An antibody binding this site on the Burkholderia CdiI immunity protein domain-containing protein faced a mixed surface: exposed hydrophobic side chains lay among acidic ones. Covering the former is favorable, but burying a carboxylate without a polar partner is costly.

Target: MDTKHVELDQFISIYFGQDFDLFGNTIPEIVADYVSSSTEAERKKLLFDIDEFISLHPTDMEDAFENQFGKWFGVDLWGHTAKSFLEEIKRLLP

Starting antibody Fv: VH: EVQLVESGGGLVQPGGSLRLSCAASGFTFSHSITHWVRQAPGKGLEWVGALGGSGRAKYNSNLKSRFTISRDTSKNTVYLQMNSLRAEDTAVYYCARSSYSGRALLLEYWGQGTLVTVSS VL: DIQMTQSPSSLSASVGDRVTITCRASESIANFLSWYQQKPGKAPKLLIYNADDLLSGVPSRFSGSGSGTDFTLTISSLQPEDFATYYCKQDFESPYTFGQGTKVEIK

Computed backbone of the complex, before any changes:
């Protein structure tokens, strides 16, 4: 299946999936691991994907995020909304 | 071309130690979890443990006191250090890498395995 | 730890037969179940993930079904190259665990 936001989808699936604690126990730790093991091109693509997702969902972001990622990813269990989660990821990327 | 190659297997006495290596090449993804899976002769598959990107690892609870998974500084080679070896550790040891695609962590890429024999 | 129990342990079948292998988890694993094929002397090969998703390049005669605790691998028309041992694996939580395997032999 082709999905829009390929880097965002892979990022969430790997780093916030079933084995998230192989990368860290907090969002900053997990993002730091991603940064340490990613290329500049991958990080730029992730930022682009996040920005594009936000721009495509100005009034329905929470529902869209839940529809795309919520089957297995409980962003509320991390103490965030979809918006606050995506903004936190952006803040932590260099 | 994606390849995983295990090495370091051989004959070892009970109580001994052995370090297995898993060399990865040809991967276009910089992110993966490397797993070790073993198979005793004539038996099924047993997950040994996994190593993430920052050196964090998880282990089968029955093995974690004796086995350690680590990575070299180049990040191209993952190790399985086995200590206090017992006869029941005799097995072919495989390394495998999970796929970056999909929501489940898949063991899509496997090496051909390296045999460890623990015998006096 | 989540126990995975496969049934049957072995079976004999002829080319062209429909083969069904079951896998039961000791607690719900939703759809986080994968199926592997292993031939003697070879590493396992992934066939199916998320219970029913076929890996690219795997023949369409293989299919998976189930959710929760009960899962099935089906080979709709057994081929000579399908004689192997099949393993289920739960991908829900560590330690990840395999079923004990089902050996499919030629009759």
């Amino acid at each position: 299946m082709d999905t829009k936001h390929v880097e965002l989808d892979q990022f969430i699936s790997i780093y916030f999936g079933q084995d998230f604690d192989l990368f860290g126990n907090t969002i900053p730790e997990i993002v730091a691991d991603y940064v340490s093991s990613s290329t500049e091109a991958e990080r730029k693509k992730l930022l682009f994907d996040i920005d594009e997702f936000i721009s495509l969902h100005p009034t329905d972001m929470e529902d869209a995020f839940e529809n795309q990622f919520g089957k297995w990813f409980g962003v509320d269990l991390w103490g965030h909304t979809a918006k606050s989660f995506l903004e936190e990821i952006k803040r932590l990327l260099p | 071309e994606v390849q995983l190659v295990e090495s370091g297997g051989g004959l070892v006495q009970p109580g001994g130690s052995l370090r297995l290596s898993c060399a990865a090449s040809g991967f276009t993804f910089s992110h993966s979890i490397t797993h070790w899976v073993r198979q005793a002769p004539g038996k099924g598959l047993e997950w040994v443990g996994a190593l993430g990107g920052s050196g964090r690892a998880k282990y089968n609870s029955n093995l974690k006191s004796r086995f350690t998974i680590s990575r070299d500084t180049s990040k191209n080679t993952v190790y399985l250090q086995m200590n206090s070896l017992r006869a029941e550790d005799t097995a072919v040891y495989y390394c495998a890498r999970s796929s970056y695609s999909g929501r489940a962590l898949l063991l899509e890429y496997w090496g051909q395995g390296t045999l460890v024999t623990v015998s006096s | 730890d989540i126990q995975m129990t496969q049934s049957p342990s072995s079976l004999s079948a002829s080319v062209g037969d429909r083969v069904t292998i079951t896998c039961r988890a000791s607690e719900s694993i939703a759809n986080f179940l994968s199926w592997y094929q292993q031939k003697p002397g070879k590493a396992p090969k992934l066939l199916i993930y998320n219970a029913d998703d076929l890996l690219s390049g795997v023949p369409s005669r293989f299919s998976g079904s189930g959710s929760g605790t009960d899962f099935t691998l089906t080979i709709s028309s057994l081929q000579p190259e399908d004689f192997a041992t099949y393993y289920c694996k739960q991908d829900f939580e560590s330690p990840y665990t395999f079923g004990q395997g089902t050996k499919v032999e030629i009759k």

All structures and binding outcomes here were computational estimates, and none was measured. Numbering is sequential along each chain. Binder residues are marked VH or VL, and unmarked residues belong to the target. Each mutant was made from, and compared with, the best design so far, called the working design.

## Mutant 1

VL F32K+F92R+Y96T replaced two phenylalanines that grazed Q18 and a tyrosine hydrogen-bonded to D19. Computed binding went down. No reliable pose emerged, so lost aromatic packing was only a possible cause.

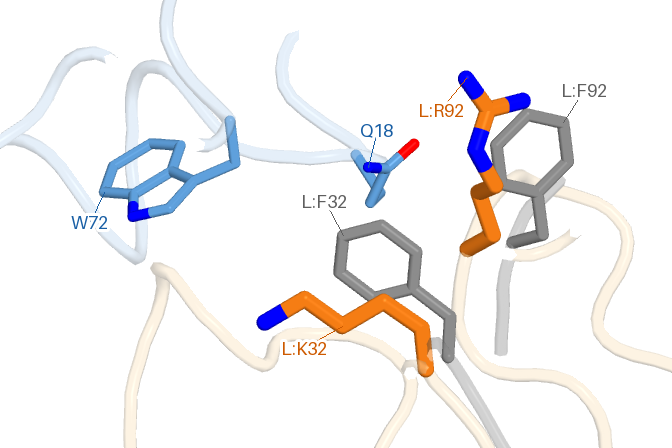
VL F92R+F32K near Q18 and W72, with old side chains gray, new ones orange and target residues blue. The close-ups each come from a single predicted structure, whose polar contacts are dashed; the text goes by what most predictions agree on, which may be fewer bonds.

## Mutant 2

Before VH F29V+H31K+R56N, the phenylalanine brushed Q10, the histidine hydrogen-bonded to Y15 and S37, and the arginine lay across L22, F23 and G24, salt-bridging E29. Computed binding was about level, and the swaps were not kept. In a shifted pose, only the asparagine of the three held steady contacts, bonding to N25 and the D21 backbone. New contacts may have offset the losses.

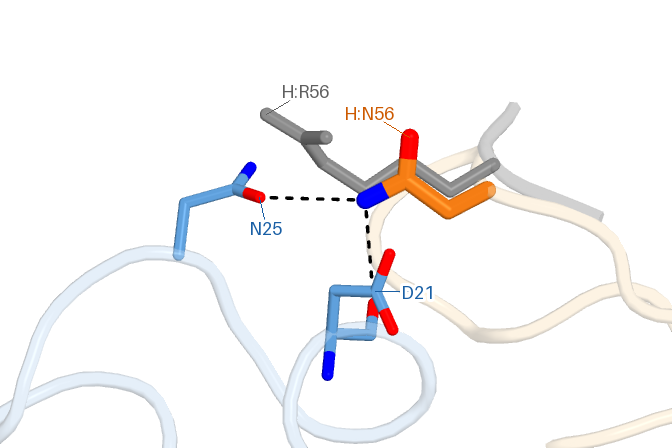
VH R56N with D21 and N25.

## Mutant 3

VH G52V+G53P+R56L changed that arginine and two glycines skimming L22 and F23. This was expected to be a far weaker binder. It could not be placed confidently, and crowding, a stiffened loop or the lost charge could each have contributed.

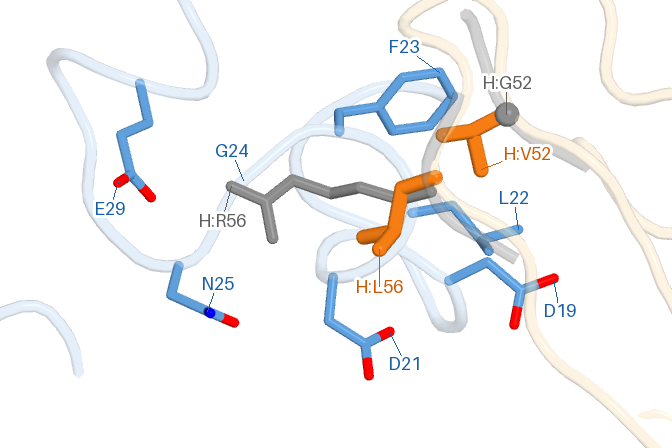
VH R56L+G52V near L22, F23 and E29.

## Mutant 4

VH G53R added a long, positive side chain where glycine had lightly touched L22, F23 and D33. Computed binding went up, making this the working design. The arginine rested against S37 and bonded to its backbone. That added reach apparently outweighed the salt bridge between VH R56 and E29, lost as the pose shifted.

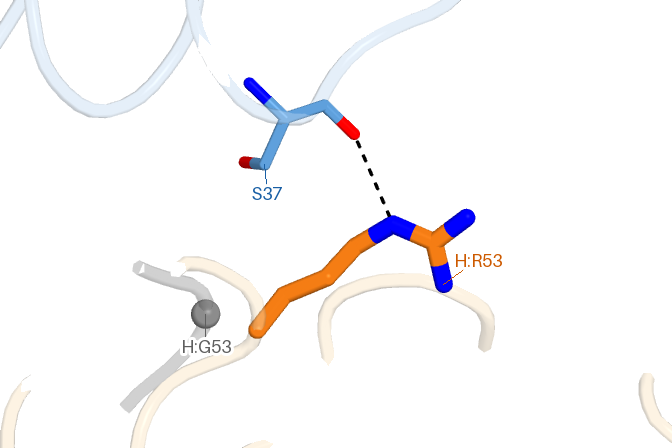
VH G53R with S37.

## Mutant 5

VH R56Y came with VL E93S+S94T. The arginine had bonded to the backbone of L22 and F23, while neither VL residue had a steady contact. A weaker binder was expected. In a different pose, the threonine bonded to D19 and the tyrosine merely grazed D21, suggesting poorer coverage of the hydrophobic patch.

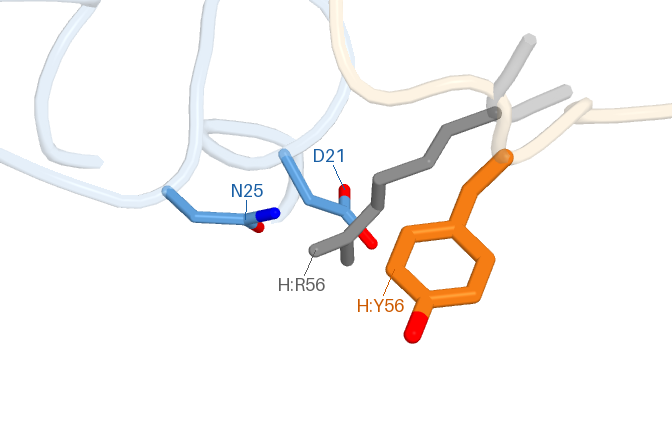
VH R56Y with D21 and N25.

## Mutant 6

VL F32L exchanged a ring resting on Q18 for a branched side chain. Computed binding fell. The leucine scarcely reached I14, and VH R103 lost W72 as the pose shifted, so the ring may have helped seat this edge of the interface.

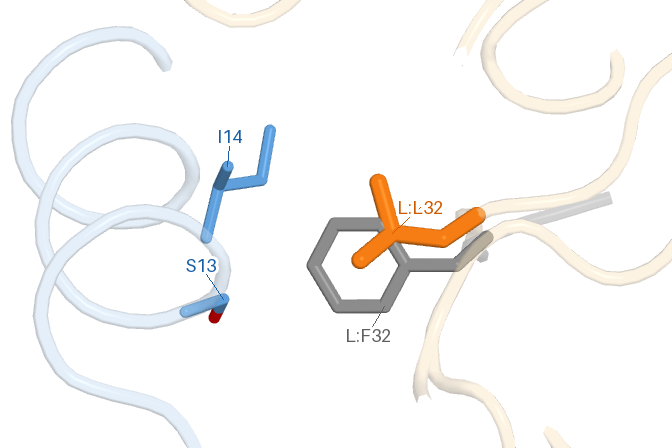
VL F32L with S13 and I14.

## Mutant 7

VH S54Q+R56Y was paired with VL S94T. VH S54 had bonded to D33, VH R56 had held L22 and F23, and VL S94 had no steady partner. The result was expected to be a stronger binder and became the working design.

The pose shifted, with the glutamine bonding to D33 and S36 and the threonine brushing D19. The tyrosine covered L22 through N25 and hydrogen-bonded to E29, a plausible match for a hydrophobic patch with an acidic rim. Two of these swaps had also appeared in mutant 5, so their value seemed to depend on context.

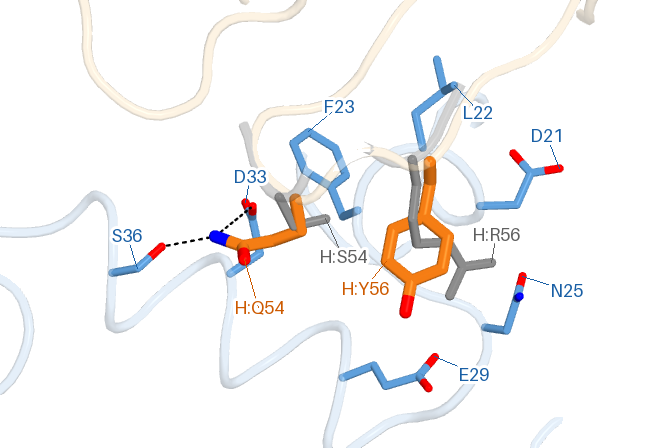
VH R56Y+S54Q with L22, F23, E29, D33 and S36.

## Mutant 8

VH T34M+L51V altered two residues without steady target contacts. Computed binding rose, and both swaps were carried forward. The methionine stayed off the target and the valine only grazed L22, but VH A50 now met L22 and VH H31 traded Y15 for S36 and S37. The benefit was probably indirect, through loop positioning.

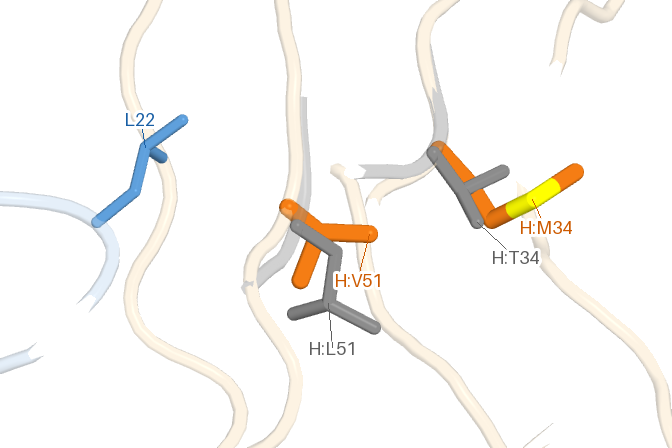
VH L51V+T34M with L22.

## Mutant 9

In VH R53T+S101D, the outgoing arginine had by now a salt bridge to D33 and a hydrogen bond to S37, while the serine brushed Q10. Computed binding dropped sharply. No dependable pose remained, but removing a positive charge and adding a negative one likely suited this acidic surface poorly.

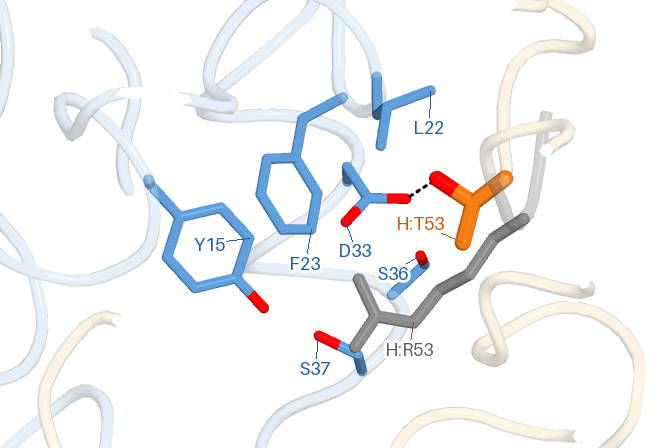
VH R53T near D33, S36 and S37.

## Mutant 10

VH Y56T removed the ring that covered L22, F23 and G24 and bonded to E29. A much weaker binder was expected. The pose shifted and threonine contacted D21 instead, presumably too short to span the patch. Asparagine had been tolerated here in mutant 2, but in place of arginine and alongside other swaps.

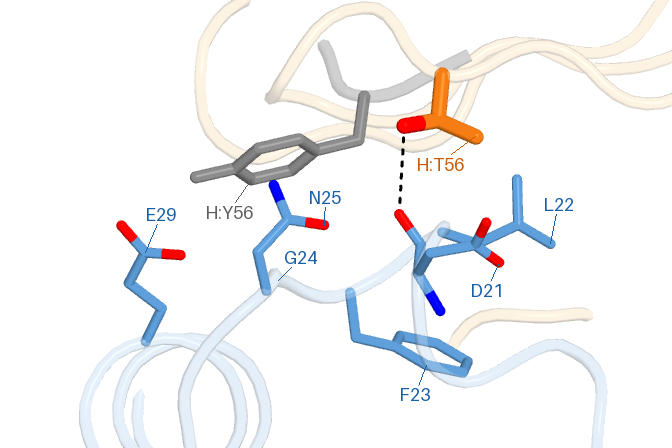
VH Y56T with D21, L22, F23 and E29.

## Mutant 11

VH Y100F deleted the hydroxyl from a tyrosine that sat against I14 and F23 and hydrogen-bonded to D19. Computed binding went down. Phenylalanine kept both hydrophobic contacts but lost D19, suggesting that the hydroxyl mattered as a partner for that carboxylate.

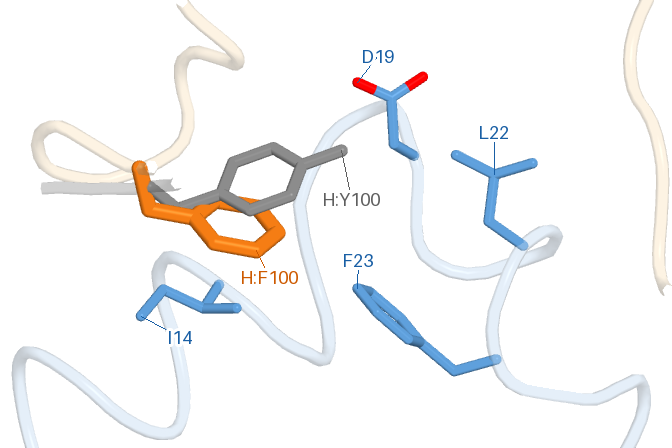
VH Y100F with I14, D19 and F23.

## Mutant 12

VH R103E reversed the charge of a residue lying against Q18 and W72, its backbone bonded to Q18. Computed binding fell steeply. Glutamate touched S13 instead, and VH Y100 lost D19. Arginine can stack favorably on tryptophan, whereas a carboxylate probably suited neither that ring nor the acidic surroundings.

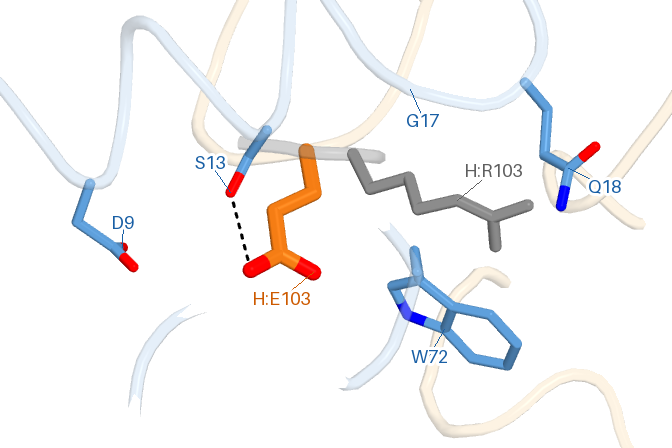
VH R103E with S13, Q18 and W72.

## Mutant 13

VH G52L+Y56D replaced the glycine beside L22 and the tyrosine spanning L22, F23 and E29. The mutant was expected to be a far weaker binder, and its pose was unresolved. Leucine may have crowded the interface, and aspartate may have repelled nearby acids.

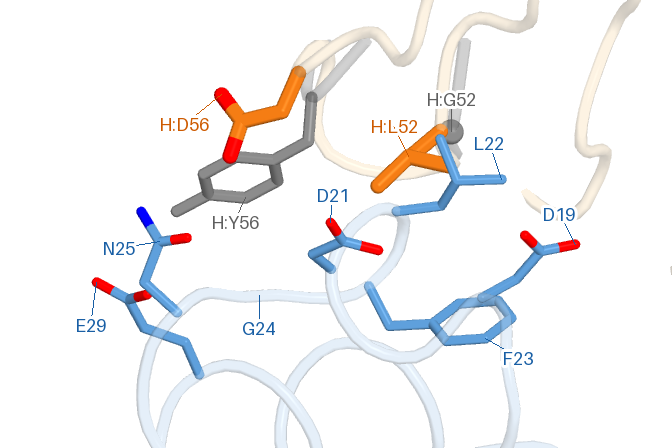
VH Y56D+G52L near D21, L22, F23 and E29.

## Mutant 14

VH A50S added a hydroxyl to a small residue touching L22. Computed binding was essentially unchanged, and alanine stayed. Serine made the same contact, so a small polar group seemed acceptable.

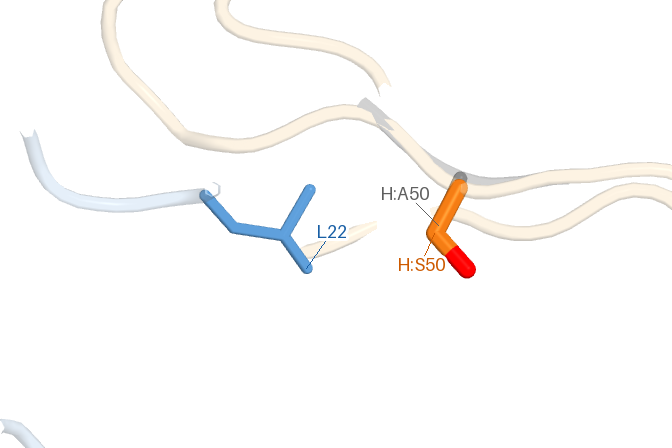
VH A50S with L22.

## Mutant 15

VH G52V enlarged the glycine that skimmed L22, this time alone. Computed binding went far down, with no trustworthy pose. The position probably lacked room for a branched side chain or needed glycine's backbone freedom, which would also fit mutants 3 and 13.

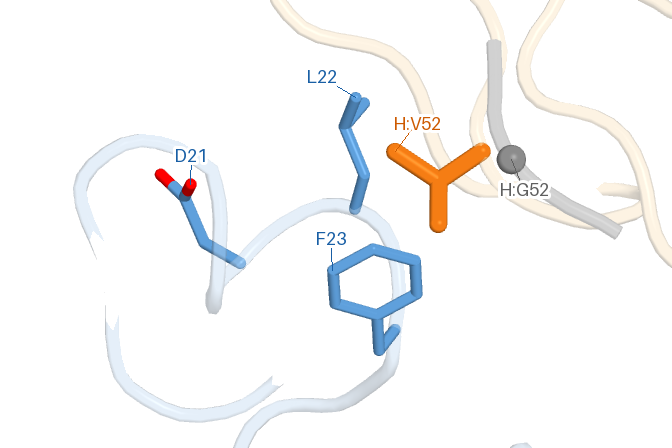
VH G52V near D21, L22 and F23.

## Mutant 16

VH Y56K put a flexible cation in place of the ring over L22, F23 and G24. It was expected to be a much weaker binder. Lysine formed a salt bridge with D21 in a shifted pose, which apparently could not replace the ring's packing and its bond to E29.

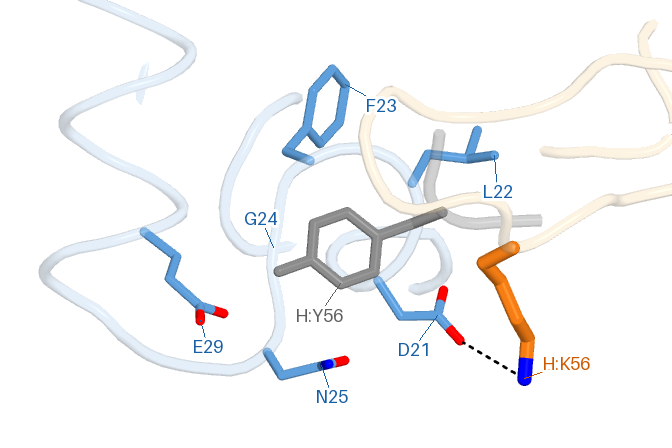
VH Y56K with D21, L22, F23 and E29.

## Mutant 17

VH A50D introduced an acid where alanine met L22. Computed binding declined. Aspartate still touched L22 but sat close to D19. Since serine had been tolerated, charge repulsion was a likelier cause than polarity.

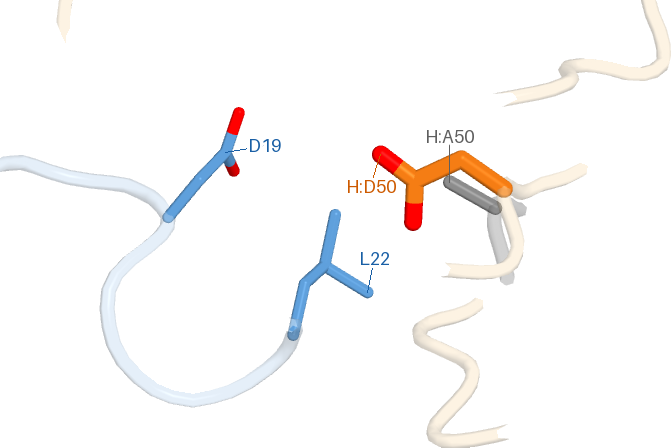
VH A50D with D19 and L22.

## Mutant 18

VH L105V and VL Y96S shrank two residues facing Q18 and D19. The leucine had grazed both, while the tyrosine lay against them and bonded to D19. Computed binding held about steady, and neither swap was kept. Valine retained the light contacts and serine had no steady ones, perhaps tolerable because D19 had other partners.

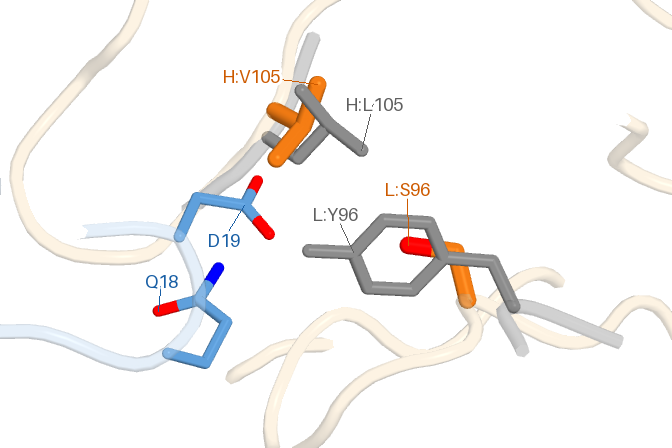
VL Y96S and VH L105V with Q18 and D19.

## What the predictions favored

The best design was mutant 8, carrying VH T34M+L51V+G53R+S54Q+R56Y and VL S94T. Its interface was confidently modelled, and it was expected to be a far stronger binder than the start.

Final design: VH: EVQLVESGGGLVQPGGSLRLSCAASGFTFSHSIMHWVRQAPGKGLEWVGAVGRQGYAKYNSNLKSRFTISRDTSKNTVYLQMNSLRAEDTAVYYCARSSYSGRALLLEYWGQGTLVTVSS VL: DIQMTQSPSSLSASVGDRVTITCRASESIANFLSWYQQKPGKAPKLLIYNADDLLSGVPSRFSGSGSGTDFTLTISSLQPEDFATYYCKQDFETPYTFGQGTKVEIK

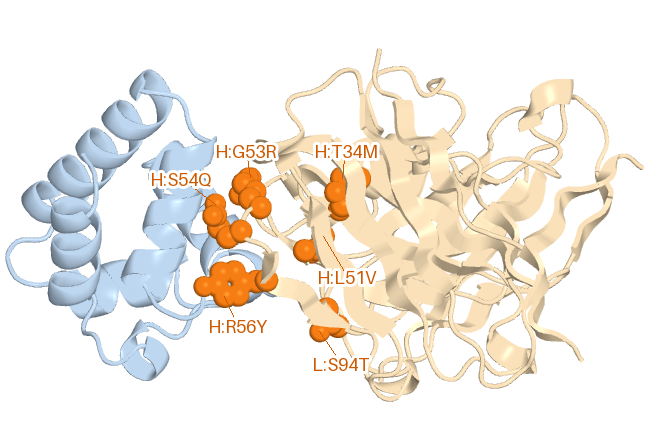
The final complex, with the target pale blue, the binder pale orange and changed side chains as orange spheres.

The predictions favored side chains that served both sides of this site's chemistry. Tyrosines at VH 56 and VH 100 covered the hydrophobic surface of I14, L22 and F23 while offering hydroxyls to E29 and D19. Arginine at VH 53 engaged D33 and S37, beside a hydrogen-bonding glutamine at VH 54. Arginine at VH 103 and phenylalanine at VL 32 met W72. VH K58 paired with D19 and D21, though it was never varied.

Near L22, the predictions preferred glycine at VH 52 and a small, uncharged residue at VH 50. They disfavored new acids facing the target, bulk at VH 52, and giving up the VH 56 ring, even for a salt bridge.